Editing a minibinder against a lipocalin-like protein

The target is a lipocalin-like domain-containing protein from a Marinimicrobia bacterium.

Target sequence: MKLFTILFTLMMMSCTISNESVINGAWQYVSGNYKSDDSTTNITSDDVKSIKIYSNNHYSLITQFVSSDNFFAHSGLFNLDGESYTESFKIHKNTEKIGKSETFRYELNNNQLIISNDYMREVWEKIEE

Starting binder: MTKEEILKLAEDVIKNGNEEAAEAIVDYLEENGKTVDDIFKDNGPAYLILEVAVVKAREAREAQ

Folding the sequences together gives this model.
Amino acid sequence: MKLFTILFTLMMMSCTISNESVINGAWQYVSGNYKSDDSTTNITSDDVKSIKIYSNNHYSLITQFVSSDNFFAHSGLFNLDGESYTESFKIHKNTEKIGKSETFRYELNNNQLIISNDYMREVWEKIEE
Amino acid sequence: MTKEEILKLAEDVIKNGNEEAAEAIVDYLEENGKTVDDIFKDNGPAYLILEVAVVKAREAREAQ
Repeated sequence: MKLFTILFTLMMMSCTISNESVINGAWQYVSGNYKSDDSTTNITSDDVKSIKIYSNNHYSLITQFVSSDNFFAHSGLFNLDGESYTESFKIHKNTEKIGKSETFRYELNNNQLIISNDYMREVWEKIEE
Repeated sequence: MTKEEILKLAEDVIKNGNEEAAEAIVDYLEENGKTVDDIFKDNGPAYLILEVAVVKAREAREAQ
């Protein structure tokens, strides 16, 4: 028996893991930095509770504001292309967004998703079973 | 009060804990019968910032 043959098979199985596979599952909001003119606003999981779920090419987001009866929610399609992350809105609290999309830069690993543009940076963590 | 002025106050509440800015936002909403939805429903980041500021302002007012 050749150890190389077994090791090669395991490495080939690992090489098929894609970002589309890694992003699938549930993620919780950790923090966001939002810029406006000379101002910087930081929001954390002490201020909001938010869960984003990805399944195949669909996503759903729900946000609850701490100590409020208010919710913010949207869902639709998502796409990963190189370093670009696009959400295409099918359901949205702001109905004027339905049929539109927004594109961000993203960074992704097994435990962390970072979504950003020139005006915001959000950190999300994978929810473990 | 303009949307821009409200957002600047909301950022100050969140960043610096400005109690006068918090009071001004809540007073404006109550005096005009408005909600965060009425002001920023079409702008997700601004909506988030203002709603957080309103929650923090109301908590501070209730603690008095």

All structures and outcomes here come from computed predictions, not from measurements.

When Y47->M and K56->R are introduced into the starting binder, predicted binding is weakened. In binder helix 3, Y47 rests against target F65 and F72 and hydrogen-bonds to N70 and K93, while K56 forms a salt bridge with target D47. The mutant docks differently, with the methionine against target Y34 and the arginine only grazing N70. The starting design remains the running best.

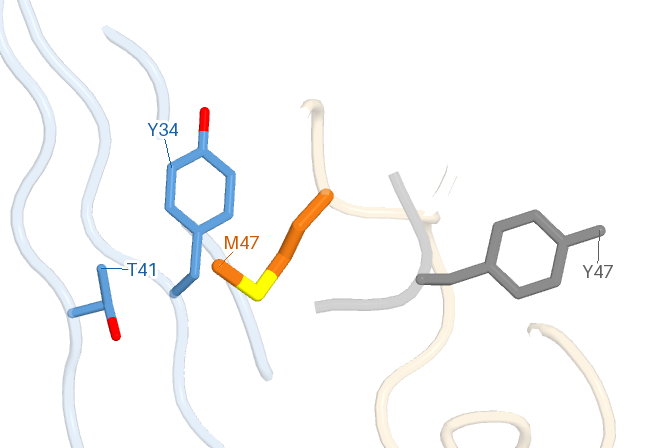
Y47->M near target Y34 and T41, with the old binder overlaid on the new pose, the old side chain gray, the new one orange and target residues blue. Here and below, any dashes link polar atoms that lie close in one sampled model; a bond that most other predictions lack is treated as absent in the text.

Taken together, K8->R and V55->I appear to disfavor predicted binding. Binder K8, in helix 1, has no consistent target contact, and V55, in helix 3, only brushes target F65 through S68. The mutant cannot be placed reliably, and these sparse contacts do not explain why.

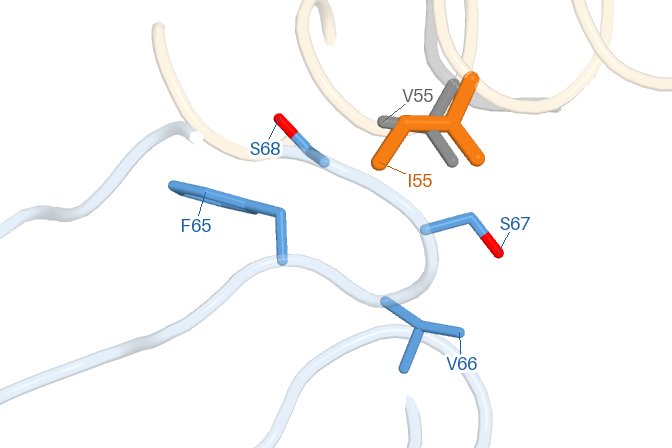
V55->I, overlaid on the earlier pose, beside target F65, V66, S67 and S68.

If we introduce D42->S and V52->L, we see much looser predicted binding, with no dependable pose. Binder loop residue D42 lies at the fringe, near target N94 and K97, but V52 in helix 3 nestles against target I43, D47 and F65. Leucine may be too large for that space.

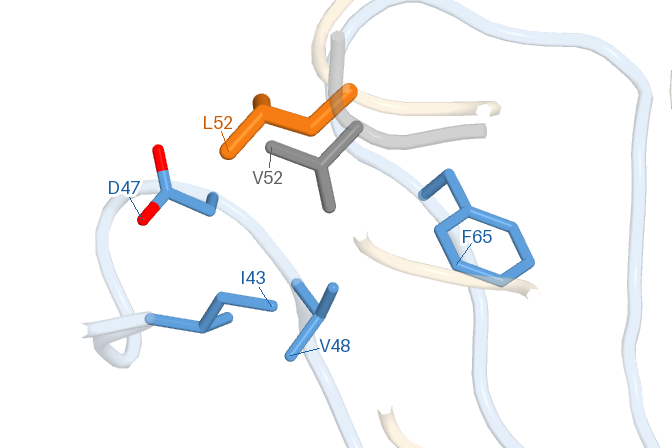
V52->L, overlaid on the earlier pose, among target I43, D47, V48 and F65.

With K15->L and K56->Y in the running best, predicted binding is greatly weakened. Binder K15, in helix 1, only skims target T40, whereas replacing K56 removes the charge that pairs with target D47. That seems the likelier cost, though the mutant's placement is too uncertain to tell.

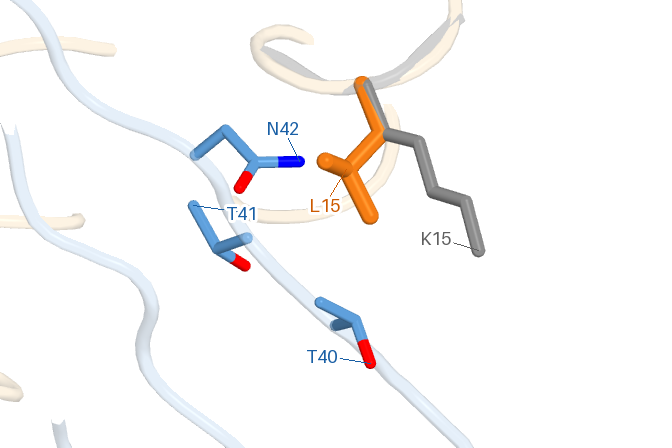
K15->L, overlaid on the earlier pose, near target T40, T41 and N42.

As a pair, P45->N and V55->I appear to favor predicted binding. Near the start of binder helix 3, asparagine lies against target Y34 as proline did. Isoleucine's extra carbon turns a glancing contact into packing against target F65 and S68. V55->I fared poorly alongside K8->R, so its partner edit evidently matters. Both edits enter the running best.

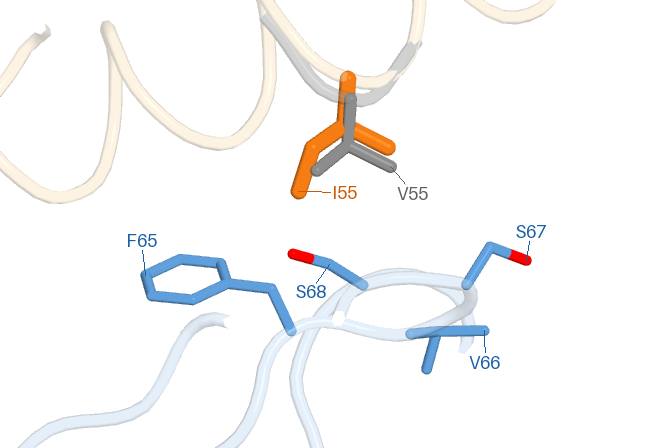
V55->I beside target F65, V66, S67 and S68.

If we make E11->W and K56->M, predicted binding becomes much looser and the pose uncertain. In binder helix 1, E11 hydrogen-bonds to target S36 and S39, a role that bulky tryptophan is poorly suited to fill. Methionine has roughly lysine's shape but no charge to offer target D47.

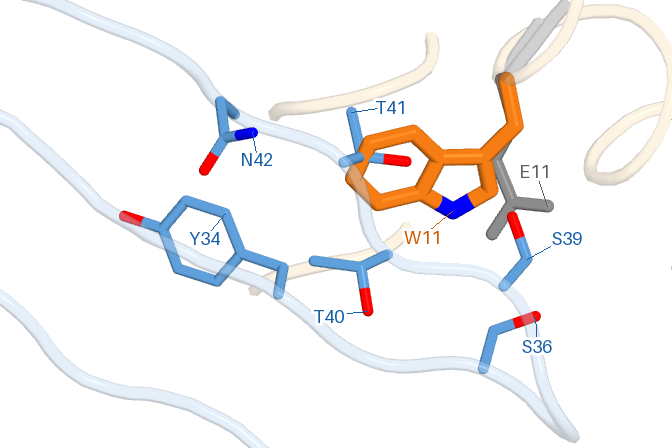
E11->W, overlaid on the earlier pose, near target S36, S39 and T41.

When K8->E and E51->R are introduced, predicted binding is greatly weakened, and no reliable pose emerges. Binder K8 just reaches target D37, which could repel a glutamate. E51, in binder helix 3, packs against target F65 and N70 and hydrogen-bonds to the latter. A longer, oppositely charged arginine may not fit there.

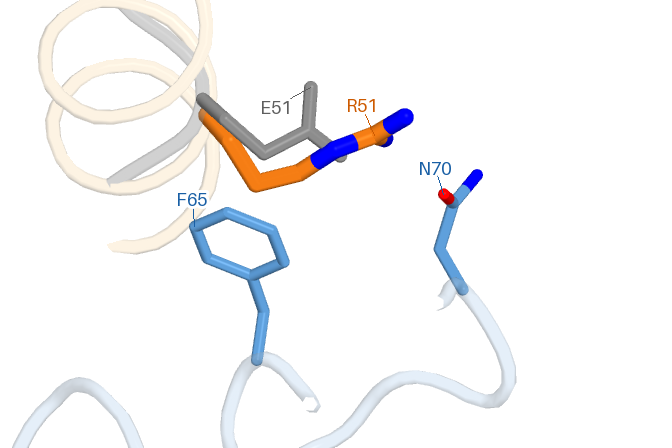
E51->R beside target F65 and N70.

Together, K8->N and N45->H appear to disfavor predicted binding. Binder position 8 loses its faint touch on target D37, while histidine keeps the contact with target Y34. Binder E4 now sits close to target D37, and repulsion between these acids may contribute.

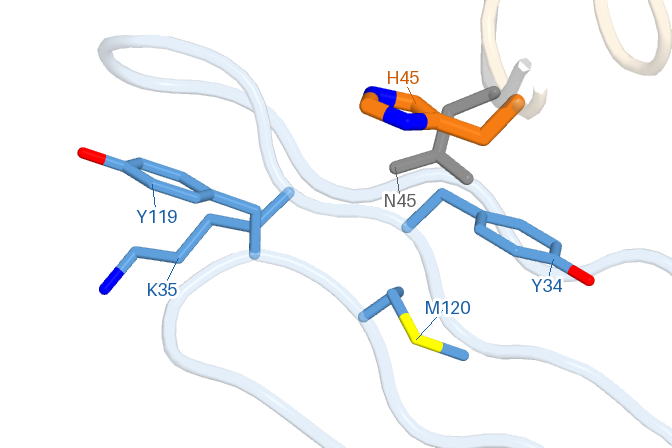
N45->H near target Y34, K35, Y119 and M120.

Introducing L48->V and E51->L gives much looser predicted binding. In binder helix 3, L48 spans target Y34, I43, V48 and F65, but the shorter valine reaches only F65. Leucine at 51 keeps its packing yet cannot hydrogen-bond to target N70, and binder Y47 slips off target F72. The hydrophobic center seems less well filled.

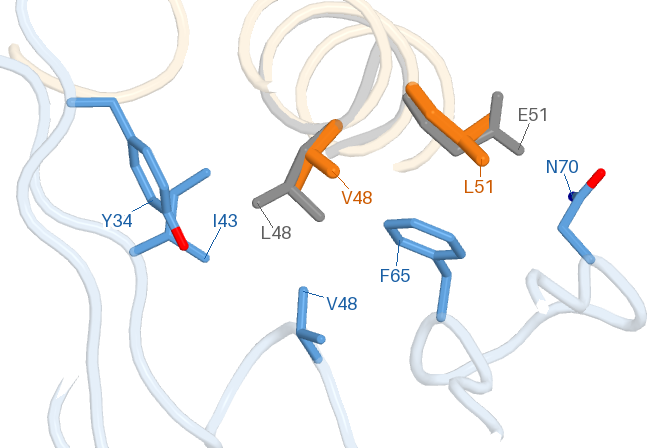
L48->V and E51->L among target Y34, I43, V48, F65 and N70.

When G44->E and E51->Q go into the running best, predicted binding is improved. In binder helix 3, G44 makes no lasting contact, whereas glutamate lies against target F72 and hydrogen-bonds to H74. Glutamine at 51 retains the packing on target F65 and N70, without the hydrogen bond. Binder K15 also gains a hydrogen bond to the target T40 backbone, and binder Y47 packs against target K93. Both edits are carried forward.

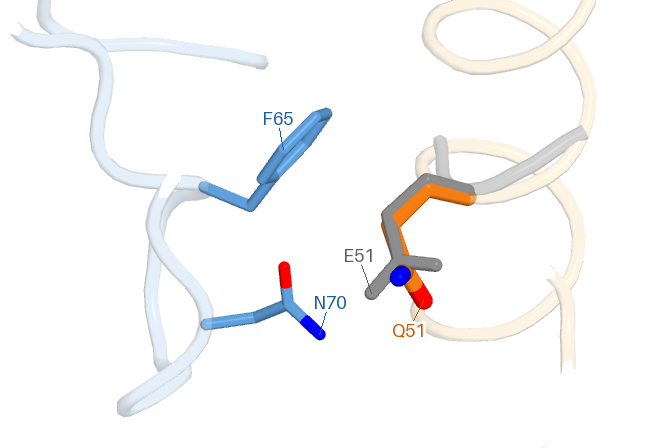
E51->Q beside target F65 and N70.

In combination, E44->G and Q51->V appear to strongly disfavor predicted binding. Glycine gives up target F72 and H74, and valine keeps target F65 but falls short of N70. The recent gains at binder K15 and Y47 vanish too, though Y47 now hydrogen-bonds to target K93. Side-chain reach may matter at both edited positions.

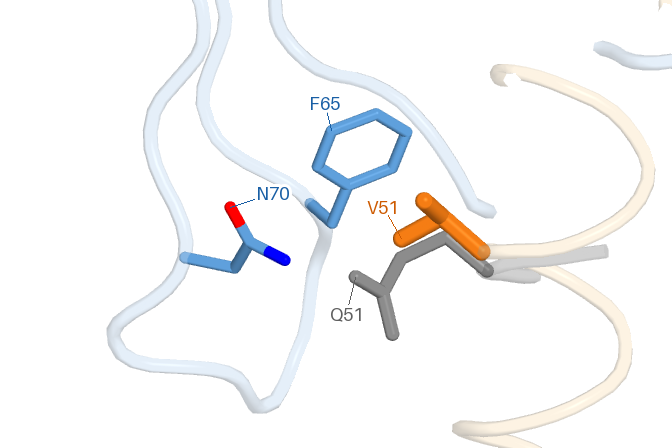
Q51->V beside target F65 and N70.

If we introduce K15->Q and I55->V, predicted binding holds steady. Glutamine keeps the bond to the target T40 backbone and trades lysine's hydrogen bond to target S39 for packing on T41. Valine only brushes target V66 through S68. Either the changes offset each other or neither matters much, and the running best is unchanged.

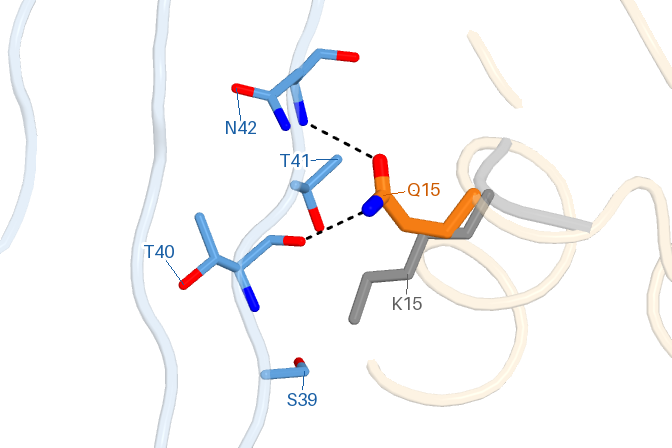
K15->Q near target S39, T40, T41 and N42.

With K15->S and E44->L, predicted binding is left essentially unchanged. Serine drops the hydrogen bonds to target S39 and T40, and leucine loses target H74 but still covers F72. Binder N45 and E59 also lose target M120 and S67, respectively. Covering F72 may therefore matter more than these peripheral contacts. Neither edit is kept.

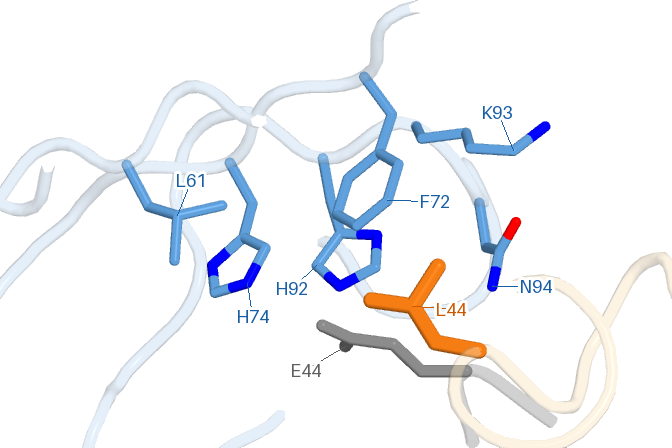
E44->L near target F72, H74 and H92.

Taken as a pair, D37->S and I49->K appear to strongly disfavor predicted binding. Binder loop residue D37 forms a salt bridge with target K93, which serine cannot. In binder helix 3, I49 rests on target T41; lysine contacts T41 and Y34 but brings a charge that may be costly to bury. Binder K15 loses target S39, and a new backbone hydrogen bond between binder D42 and target K97 does not compensate.

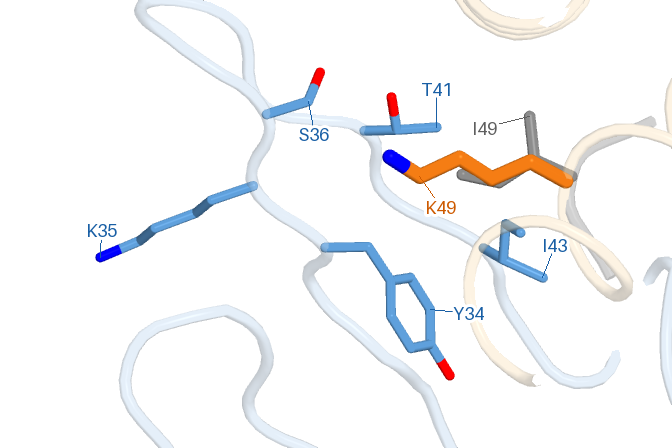
I49->K near target Y34, T41 and I43.

If we make K41->S and K56->N, we see much looser predicted binding and no trustworthy pose. Binder loop residue K41 bonds to target N94 through the backbone, which serine could in principle preserve. Short, neutral asparagine cannot replace the salt bridge to target D47, again pointing toward K56.

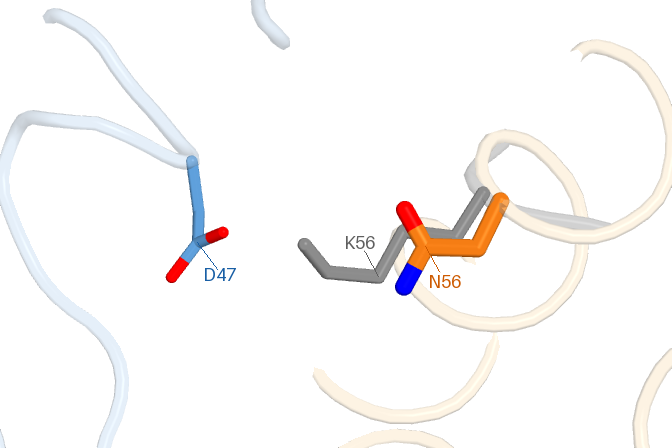
K56->N, overlaid on the earlier pose, beside target D47.

When E11->D and E44->D are introduced, predicted binding is improved. D11 exchanges hydrogen bonds with target S36 and S39 for packing on S39 and T41 and a hydrogen bond to T41. D44 stays against target F72, swaps H74 for a hydrogen bond to H92, and gains a salt bridge with K97. The shorter acids seem better placed, although binder I14 and K15 lose contacts with target S39 through T41. Both edits join the running best.

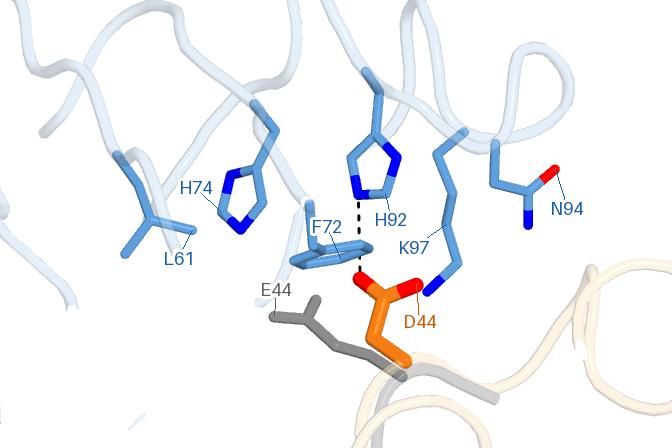
E44->D among target F72, H74, H92 and K97.

Together, K41->T and D44->G appear to strongly disfavor predicted binding. Threonine loses the backbone hydrogen bond to target N94, while glycine abandons target H92 and K97 and scarcely meets F72. The binder shifts, plausibly for want of these anchors: its D11 leaves target S39 and T41, and its I14 and K15 make backbone hydrogen bonds with target S36.

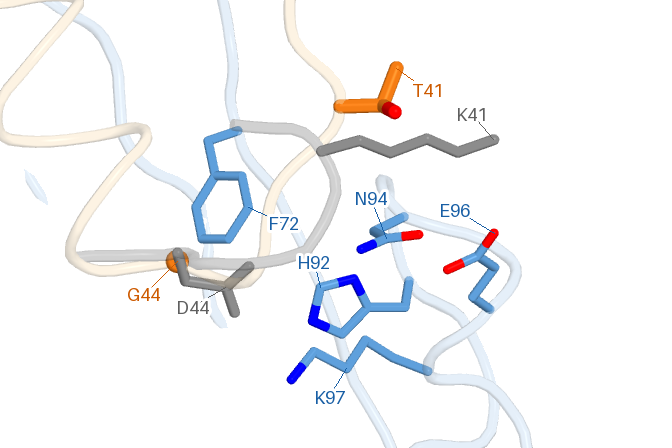
D44->G and K41->T near target F72, H92, N94 and K97.

If we introduce D37->R and V52->A, predicted binding becomes much looser, with no reliable placement. Arginine turns the salt bridge with target K93 into a likely repulsion, and alanine probably leaves a gap beside target I43 and F65. Either could be responsible.

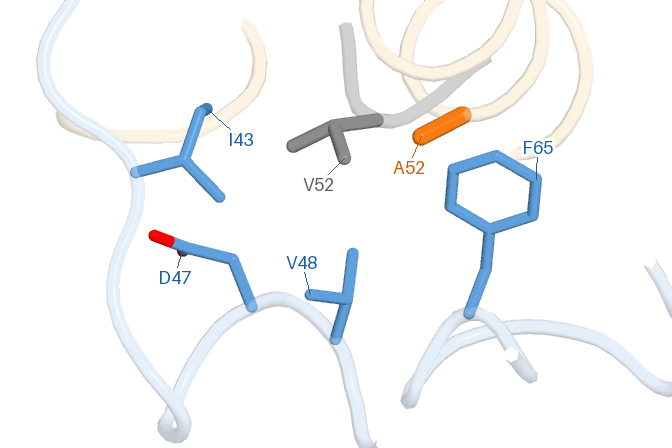
V52->A, overlaid on the earlier pose, among target I43, D47, V48 and F65.

The best design overall carries E11->D, G44->D, P45->N, E51->Q and V55->I. Its modelled interface is confident, and its predicted binding is far better than the starting binder's.

Final binder: MTKEEILKLADDVIKNGNEEAAEAIVDYLEENGKTVDDIFKDNDNAYLILQVAVIKAREAREAQ

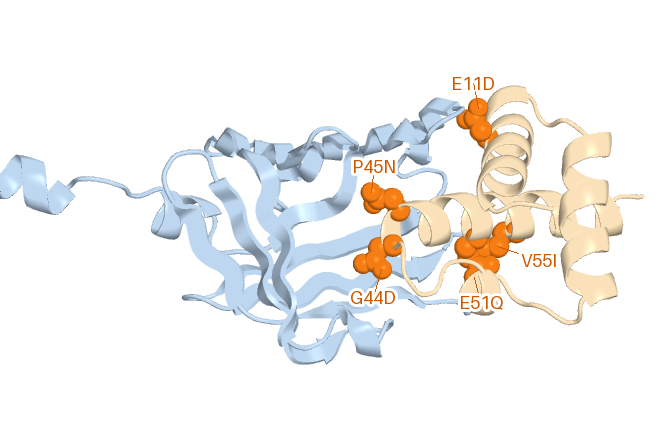
The final complex, with the target pale blue, the binder pale orange and side chains that differ from the start as orange spheres.

Because the edits come in pairs, lessons about single positions are inferences. The predictions favor a binder whose helix 3 covers target Y34, I43, F65 and F72 with aromatic Y47 and hydrophobic L48, I49 and V52. Beside these, they favor a side chain at binder 51 that reaches target N70 and is polar, such as glutamine, and an aspartate at 44 that covers target F72 while engaging H92 and K97.

Around the edge, they favor complementary charges, with binder D37 facing target K93 and binder K56 facing target D47. They also favor keeping binder K41 by target N94 and a short acid at 11 by target T41. Binder positions 15 and 55 look more forgiving. The changes to avoid, by these predictions, are shrinking L48, resizing V52, putting a charge at 49 or glycine back at 44, and replacing D37 or K56, even with arginine.